# A minibinder on a plant all-beta domain

Let's start with the surface the binder covers: a stretch of beta sheet rich in aromatic and aliphatic side chains, bordered by loops and short helices that carry charges of both signs. It belongs to our target, a flowering-plant (Mesangiospermae) protein containing an alpha-amylase/branching enzyme C-terminal all-beta domain.

Here is the target: MVKNDQKSKDMMRIEESHNILSSEPPNVHHISDSNMIISYKRGQLLFVFNFHPTTCYKTYTIGVEEAGEYQLILDTDEASYGGHGLLREDQYLQRTNTKRADGFRNSLEVVLPRRSAQVYKLTRILTT

And here is the starting binder, 71 residues long: DEKEDREIMKQIYKDLAELFKKKPKKSKNKKTAKIMLKLMKKAIKESDNPIKDFVRVLFIKEGILDLLRQN

Backbone model:
């Protein structure tokens, strides 16, 4: 028997969000087999997955194509998913820096809880 | 339930692994898809929270399908 709970409702919301974005092919930004991290972009959404069963990264660098501001819109480490709530509210908005990573001239530094999926939305493009 | 969710994830992996084997080894995205499949298999094997793992499996499944459809 499947229990209906907040996690089931949140999973359906995530699937709806994924369906909206599945019409665009992924653009892989970062893959590390050794760190067990995958990141790819679909449209304005940057997906970041930590597959590691035990390691959380307090600061992890992901190269990104667009310089700008990225807003966390999904984190499966939230308590509603049975997670540990590792991220603080002041880590939900991330600005790029000019540190080169993954073949891009811009990068984000993000907190990656173990066994997590995160989605960031590019909310502001920095132009000069 | 948790048992059913795990069986669904395993079936998703099996279907993707079969599709992966059918792609030519020189395919543009095959190396990337191989790593994503490897990590998916590991997440399913080591699952301690099926809801979180199901979310990751679903997102990665779509990424793998898109990569394998590109030539």
């Amino acid at each position: 028997m499947v229990k209906n709970d907040q996690k089931s409702k949140d999973m359906m919301r995530i699937e709806e969000s994924h369906n909206i974005l599945s019409s665009e092919p992924p653009n892989v930004h970062h893959i590390s087999d050794s760190n067990m991290i995958i990141s790819y972009k679909r449209g304005q959404l940057l997906f970041v997955f930590n597959f590691h069963p035990t390691t959380c990264y307090k600061t992890y660098t992901i190269g990104v194509e667009e310089a700008g501001e990225y807003q966390l819109i999904l984190d499966t480490d939230e308590a509603s998913y049975g997670g540990h709530g590792l991220l603080r509210e002041d880590q939900y908005l991330q600005r790029t820096n000019t540190k080169r990573a993954d073949g891009f001239r811009n990068s984000l530094e993000v907190v990656l809880p173990r066994r997590s999926a995160q989605v960031y939305k590019l909310t502001r493009i920095l132009t000069t | 339930d948790e048992k059913e969710d795990r069986e669904i994830m395993k079936q998703i992996y099996k279907d993707l692994a079969e599709l992966f084997k059918k792609k030519p080894k020189k395919s543009k995205n095959k190396k990337t898809a191989k790593i994503m499949l490897k990590l998916m298999k590991k997440a399913i094997k080591e699952s301690d929270n099926p809801i979180k793992d199901f979310v990751r499996v679903l997102f990665i499944k779509e990424g793998i399908l898109d990569l394998l459809r590109q030539n």

Nothing here has been made or tested, so every structure and outcome is a prediction. At each step, a script swaps residues in the best binder so far, the parent sequence, and we compare the result with that parent. The swapped positions always belong to the binder, and the residues they touch belong to the target.

## Helix 3 and the loop before it

Step 1 is R to L at position 56, in helix 3. The arginine lies against the target's R115, S116 and A117. The variant is predicted to bind far more tightly and becomes the parent sequence. Leucine touches F51, R115 and S116, and the binder's D53 gains a salt bridge to R115. The likely benefit is that a compact nonpolar group replaces a positive charge held close to another.

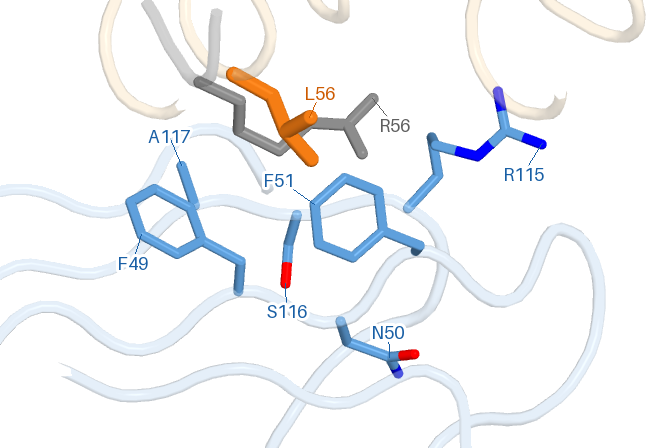
R to L at position 56 near target F51 and R115, with the old side chain gray, the new one orange and target residues blue. These views use one predicted model apiece and draw its polar contacts as dashes; only those that persist from model to model count as bonds in the text.

Step 2 combines M to Y at position 40, I to L at 51 and G to M at 63. M40 grazes F51, I51 has no steady partner, and G63 skims P26, Y40 and R42. This ranks far worse. The new leucine reaches Y81 and the methionine meets P26 and Y40, while the tyrosine finds nothing. The binder's K52 loses its hold on T76, Y81 and the R115 backbone, which may outweigh the gains.

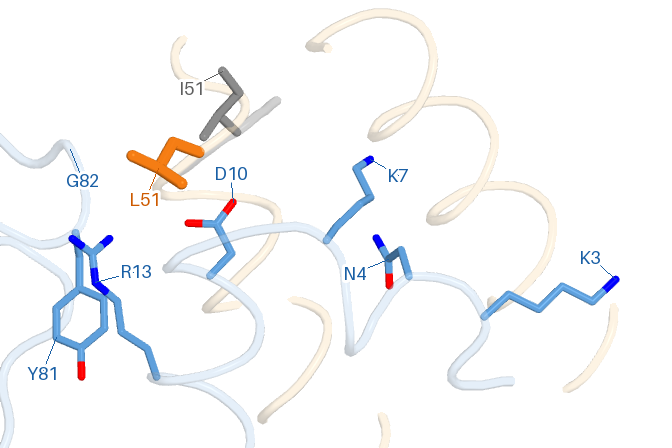
I to L at position 51, near target K7 and Y81.

Step 3 is D to Y at position 48, a loop residue that forms a salt bridge with R114. The ranking is essentially unchanged, so the parent stays. Tyrosine only brushes H84, suggesting that this bridge is dispensable.

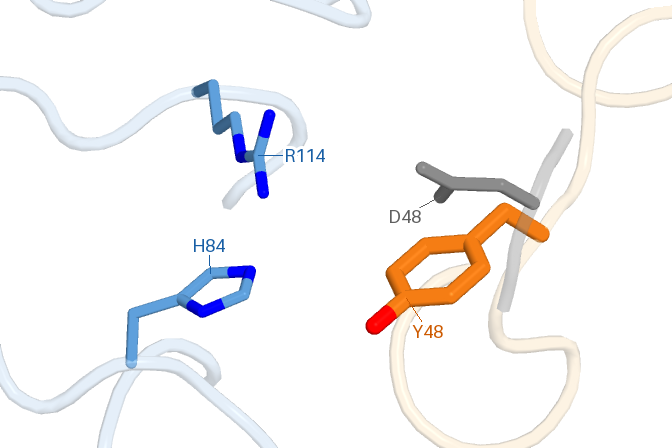
D to Y at position 48, with target H84 and R114.

Step 4 makes I to L at position 35, I to F at 51 and L to P at 56. I35 touches I31, I51 is unengaged, and L56 meets F51, R115 and S116. Predicted binding is weaker. The binder shifts: L35 meets D33 and I38, the phenylalanine finds no partner, and proline sits against T76 and R115. Proline disrupts helices, making it a plausible culprit among the three.

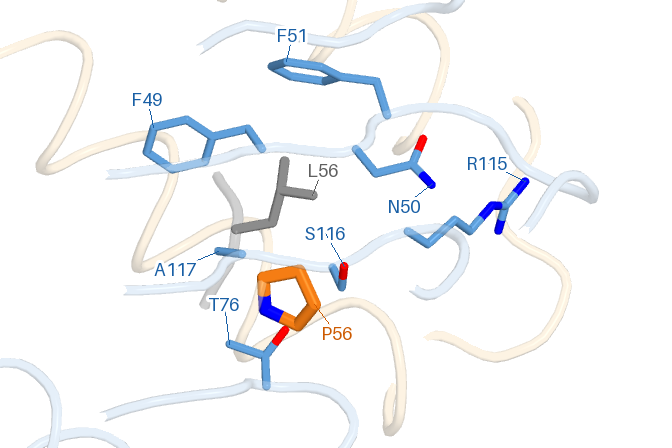
L to P at position 56, near target F51, T76 and R115.

## Around the target's Y81

Step 5 brings L to I at position 39, I to L at 51 and K to M at 52. L39, in helix 2, covers M36, I38 and F51, and I51 remains free. K52 touches T76 and Y81 and hydrogen-bonds to the R115 backbone. The design ranks worse. Positions 39 and 51 look much as before, but methionine retains only T76. It cannot donate lysine's side-chain hydrogen bond, which may explain the decline.

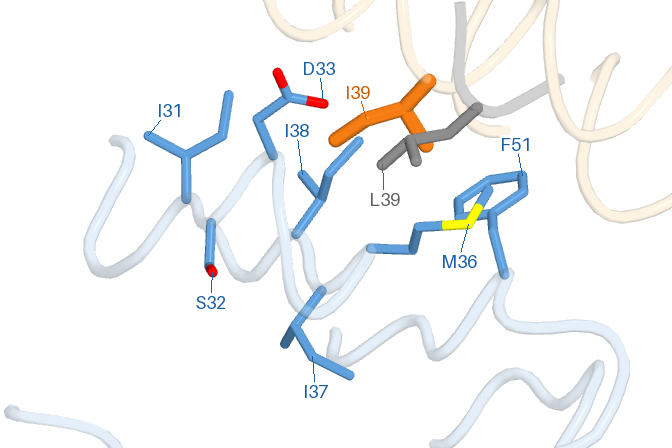
L to I at position 39, near target M36, I38 and F51.

Step 6 pairs I to K at position 51 with L to R at 58. The isoleucine has no lasting contact, and the leucine rests on M11. The pair is predicted to bind better, and both swaps carry forward. Lysine lies along Y81 and G82, while arginine keeps M11 and adds a salt bridge to E15. Long, charge-tipped side chains seem to suit this rim, though we cannot divide the credit.

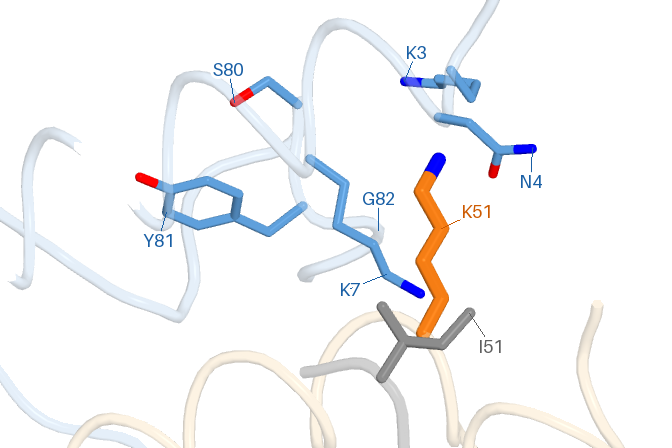
I to K at position 51, beside target Y81 and G82.

Step 7 is E to Q at position 46, K to E at 51 and K to G at 52. E46 forms a salt bridge and a backbone hydrogen bond with R115. The lysines cover Y81 through G83, and K52 bonds to the Y81 and R115 backbones. The result ranks worse. Glutamine keeps only the hydrogen bond, and the other two barely reach the target. Losing the lysines' grip is a likely cost, and glycine may also loosen the helix.

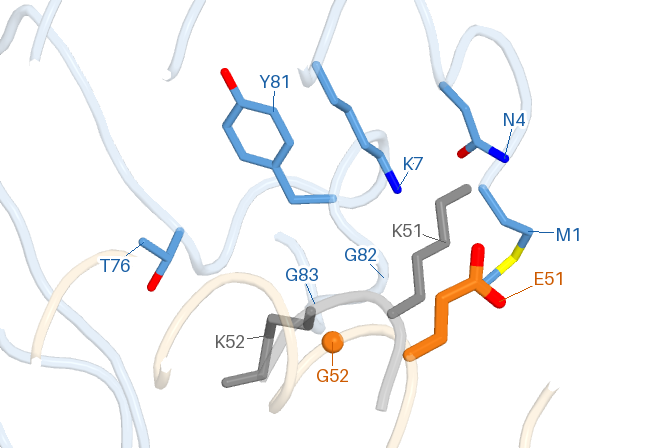
K to G at position 52 and K to E at 51, near target Y81, G82 and G83.

Step 8 makes V to L at position 55, L to W at 56 and I to L at 60. V55 touches T76 and Y81, L56 spans R115 to A117, and I60 meets F49 and F51. We get much weaker predicted binding. Tryptophan adds F51 and a hydrogen bond to the S116 backbone, and L60 keeps its partners. But L55 loses T76, and the binder's N49 and K51 let go of the Y81–G82 region. Perhaps the extra bulk pries that end away.

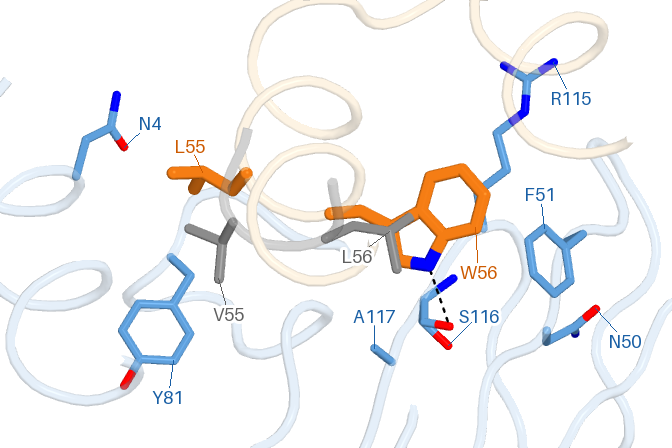
L to W at position 56 and V to L at 55, near target F51, Y81 and R115.

## The sheet and its flanking loops

Step 9 combines N to Y at position 29, L to R at 39 and F to V at 59. N29, in a loop, grazes P26 and V28, and L39 touches F51. F59 reaches widely, from I14 and H18 to F47, F49, L74, T76, A117 and V119. This ranks better and becomes the parent sequence. Tyrosine lies along P26 to V28 and hydrogen-bonds to the V28 backbone. Arginine adds M36 and a salt bridge to D33, while valine keeps just F47, F49 and A117. The wider footprint may pay for the smaller central residue, but no swap is isolated.

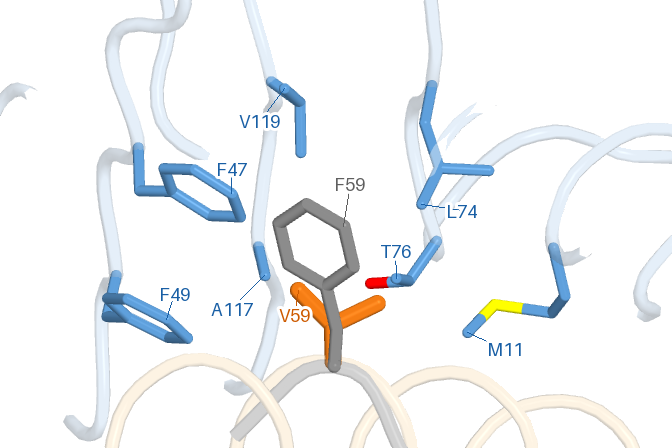
F to V at position 59, near target F47, F49 and A117.

Step 10 is N to S at position 49, where asparagine hydrogen-bonds to the G82 backbone. The variant is predicted to bind far more weakly. Serine keeps that bond, yet the binder shifts, its first helix engages the target, and its Y29 loses contacts. The local contacts don't explain this; asparagine may help shape the loop.

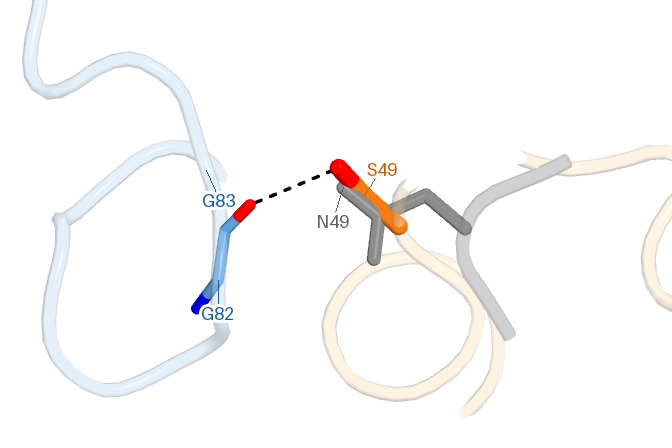
N to S at position 49, with target G82 and G83.

Step 11 is R to W at position 39 and L to F at 67. R39 pairs with D33 and touches M36 and F51, while L67 meets P26 and Y40. Predicted binding holds about level, and the parent stays. Tryptophan gives up the salt bridge but adds I38, and phenylalanine adds V28 as the binder's Y29 loses it. These exchanges may cancel.

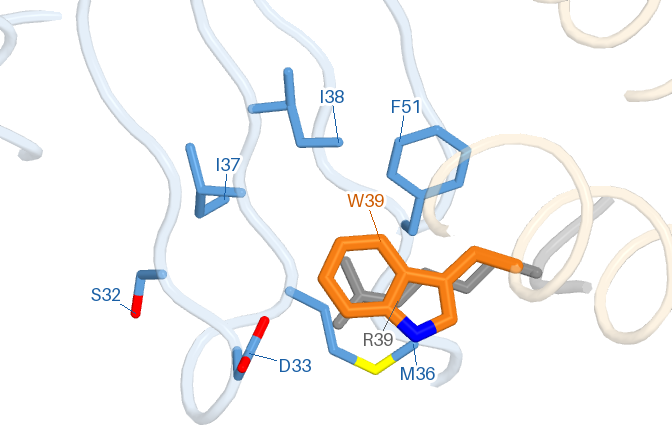
R to W at position 39, near target D33, M36, I38 and F51.

Step 12 makes D to V at position 5 and E to Y at 46. D5 just brushes K7, and E46 forms a salt bridge with R115. The ranking hardly moves, and neither swap is kept. Valine has no steady partner and tyrosine only skims R115, so this bridge too appears optional.

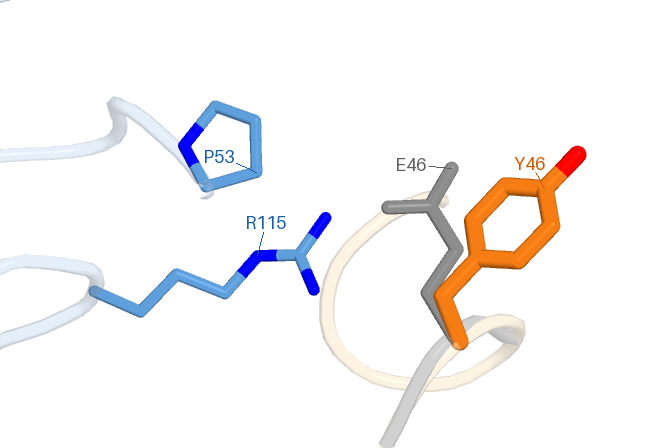
E to Y at position 46, with target P53 and R115.

## Helix 2 and the edges of the site

Step 13 brings T to D at position 32, M to V at 36 and R to L at 58. T32 touches I38, M36 reaches I38, F49 and F51, and R58 meets M11 and E15. This ranks far worse. Aspartate and valine scarcely touch the sheet, and leucine keeps only M11. Uncovering the hydrophobic patch and placing a charge beside it is a likely cause.

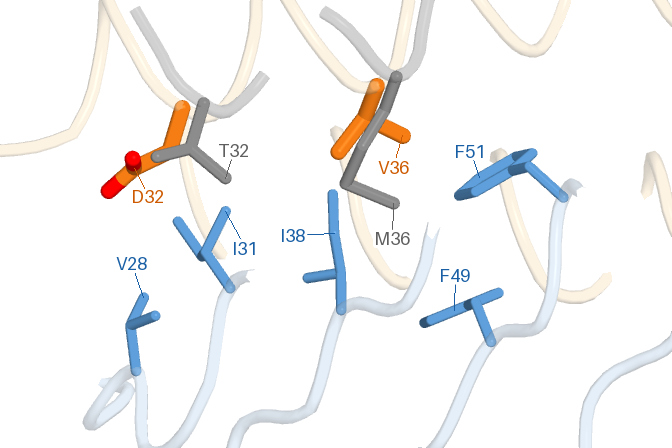
M to V at position 36 and T to D at 32, near target I38, F49 and F51.

Step 14 is Y to F at position 29, D to N at 53 and L to E at 56. Y29 lines P26 to V28, D53 grazes R115, and L56 covers R115 to A117. The design is predicted to bind far worse. It docks differently, with F29 on D33, M36, I38 and F51, and positions 53 and 56 disengaged. Glutamate may be hard to bury in leucine's place, though the new arrangement obscures the cause.

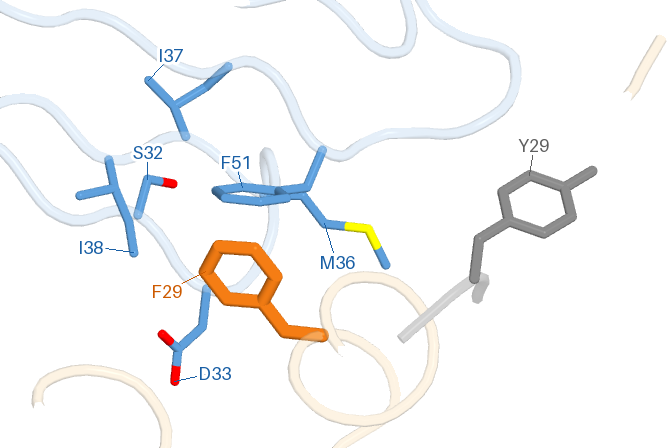
Y to F at position 29, with the two binders overlaid, near target M36, I38 and F51.

Step 15 makes R to L at position 39, F to M at 54 and R to I at 58. The arginines form salt bridges with D33 and E15, and F54 brushes K7. The design ranks about even with the parent, which stays. Leucine touches F51, isoleucine touches M11, and methionine still skims K7. Both bridges are gone, so neither seems essential, although both arrived in favorable steps.

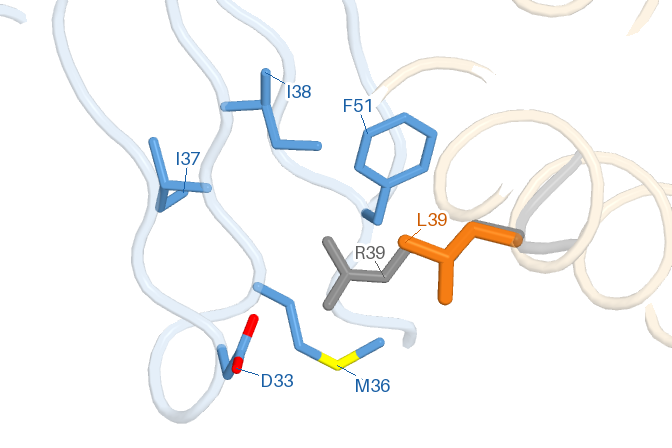
R to L at position 39, near target D33, M36 and F51.

Step 16 combines R to I at position 58, G to M at 63 and R to Q at 69. R58 meets M11 and E15, and G63 lies lightly against Y40 and F49. R69 touches R42 and hydrogen-bonds to the S22 backbone. Binding is predicted to be weaker. Isoleucine keeps M11, methionine presses on Y40 and F49, and glutamine disengages. Since the previous step tolerates I58, crowding at 63 or lost contact at 69 is the likelier cause.

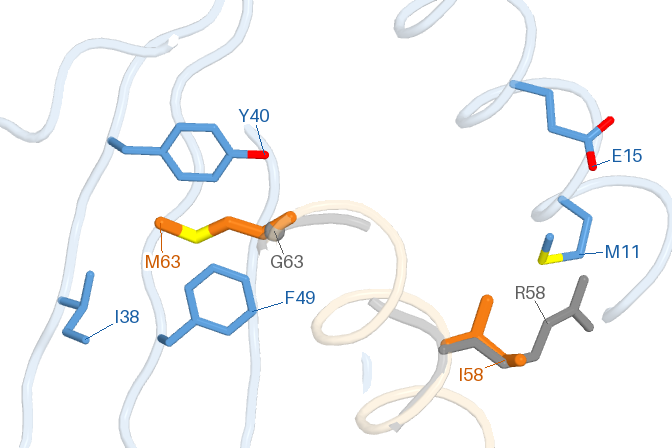
G to M at position 63 and R to I at 58, near target M11, E15, Y40 and F49.

Step 17 is Y to W at position 29, where tyrosine lines P26 to V28 and bonds to the V28 backbone. Predicted binding is about the same, so tyrosine stays. Tryptophan covers the same residues and bonds to the P26 backbone instead. Either ring, with its hydrogen-bond donor, seems to serve.

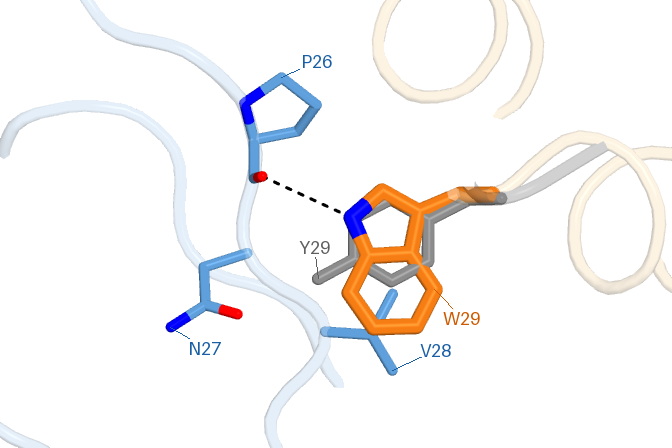
Y to W at position 29, with target P26, N27 and V28.

## The whole interface

The best design overall comes from step 9 and carries the swaps of steps 1, 6 and 9. It ranks far better than the start, with a confidently predicted interface.

Its sequence is: DEKEDREIMKQIYKDLAELFKKKPKKSKYKKTAKIMLKRMKKAIKESDNPKKDFVLVRVIKEGILDLLRQN

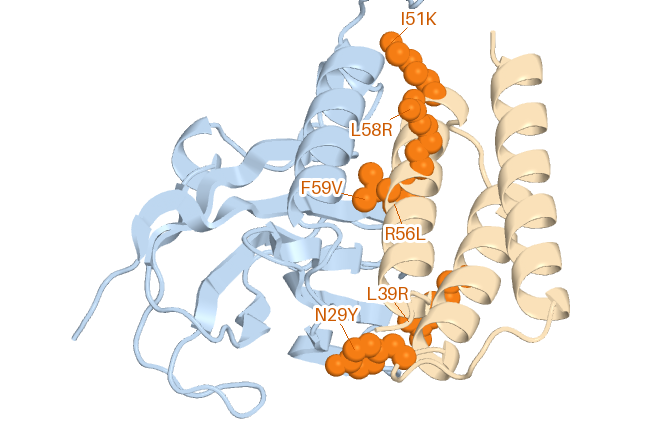
The final complex, with the target pale blue, the binder pale orange and the side chains that differ from the start as orange spheres.

So what does this target want? The predictions favor a nonpolar center, with binder M36, V59 and I60 covering the sheet around target F49. The clearest single gain is leucine in place of arginine at binder position 56, beside target R115. Designs with proline, tryptophan or glutamate there rank worse, though each carries other swaps too.

Toward target Y81, the predictions favor asparagine at binder position 49, lysines at 51 and 52, and valine at 55. On the other flank, tyrosine or tryptophan at 29 follows the target's P26 to V28. Binder D66, never varied, engages target H18, Y40 and R42, with L67 and R69 alongside.

The salt bridges from binder positions 39, 46, 48 and 58 appear negotiable. The predictions argue against serine at 49 and, less directly, against shortening 36, placing an acid at 32 or enlarging the glycine at 63.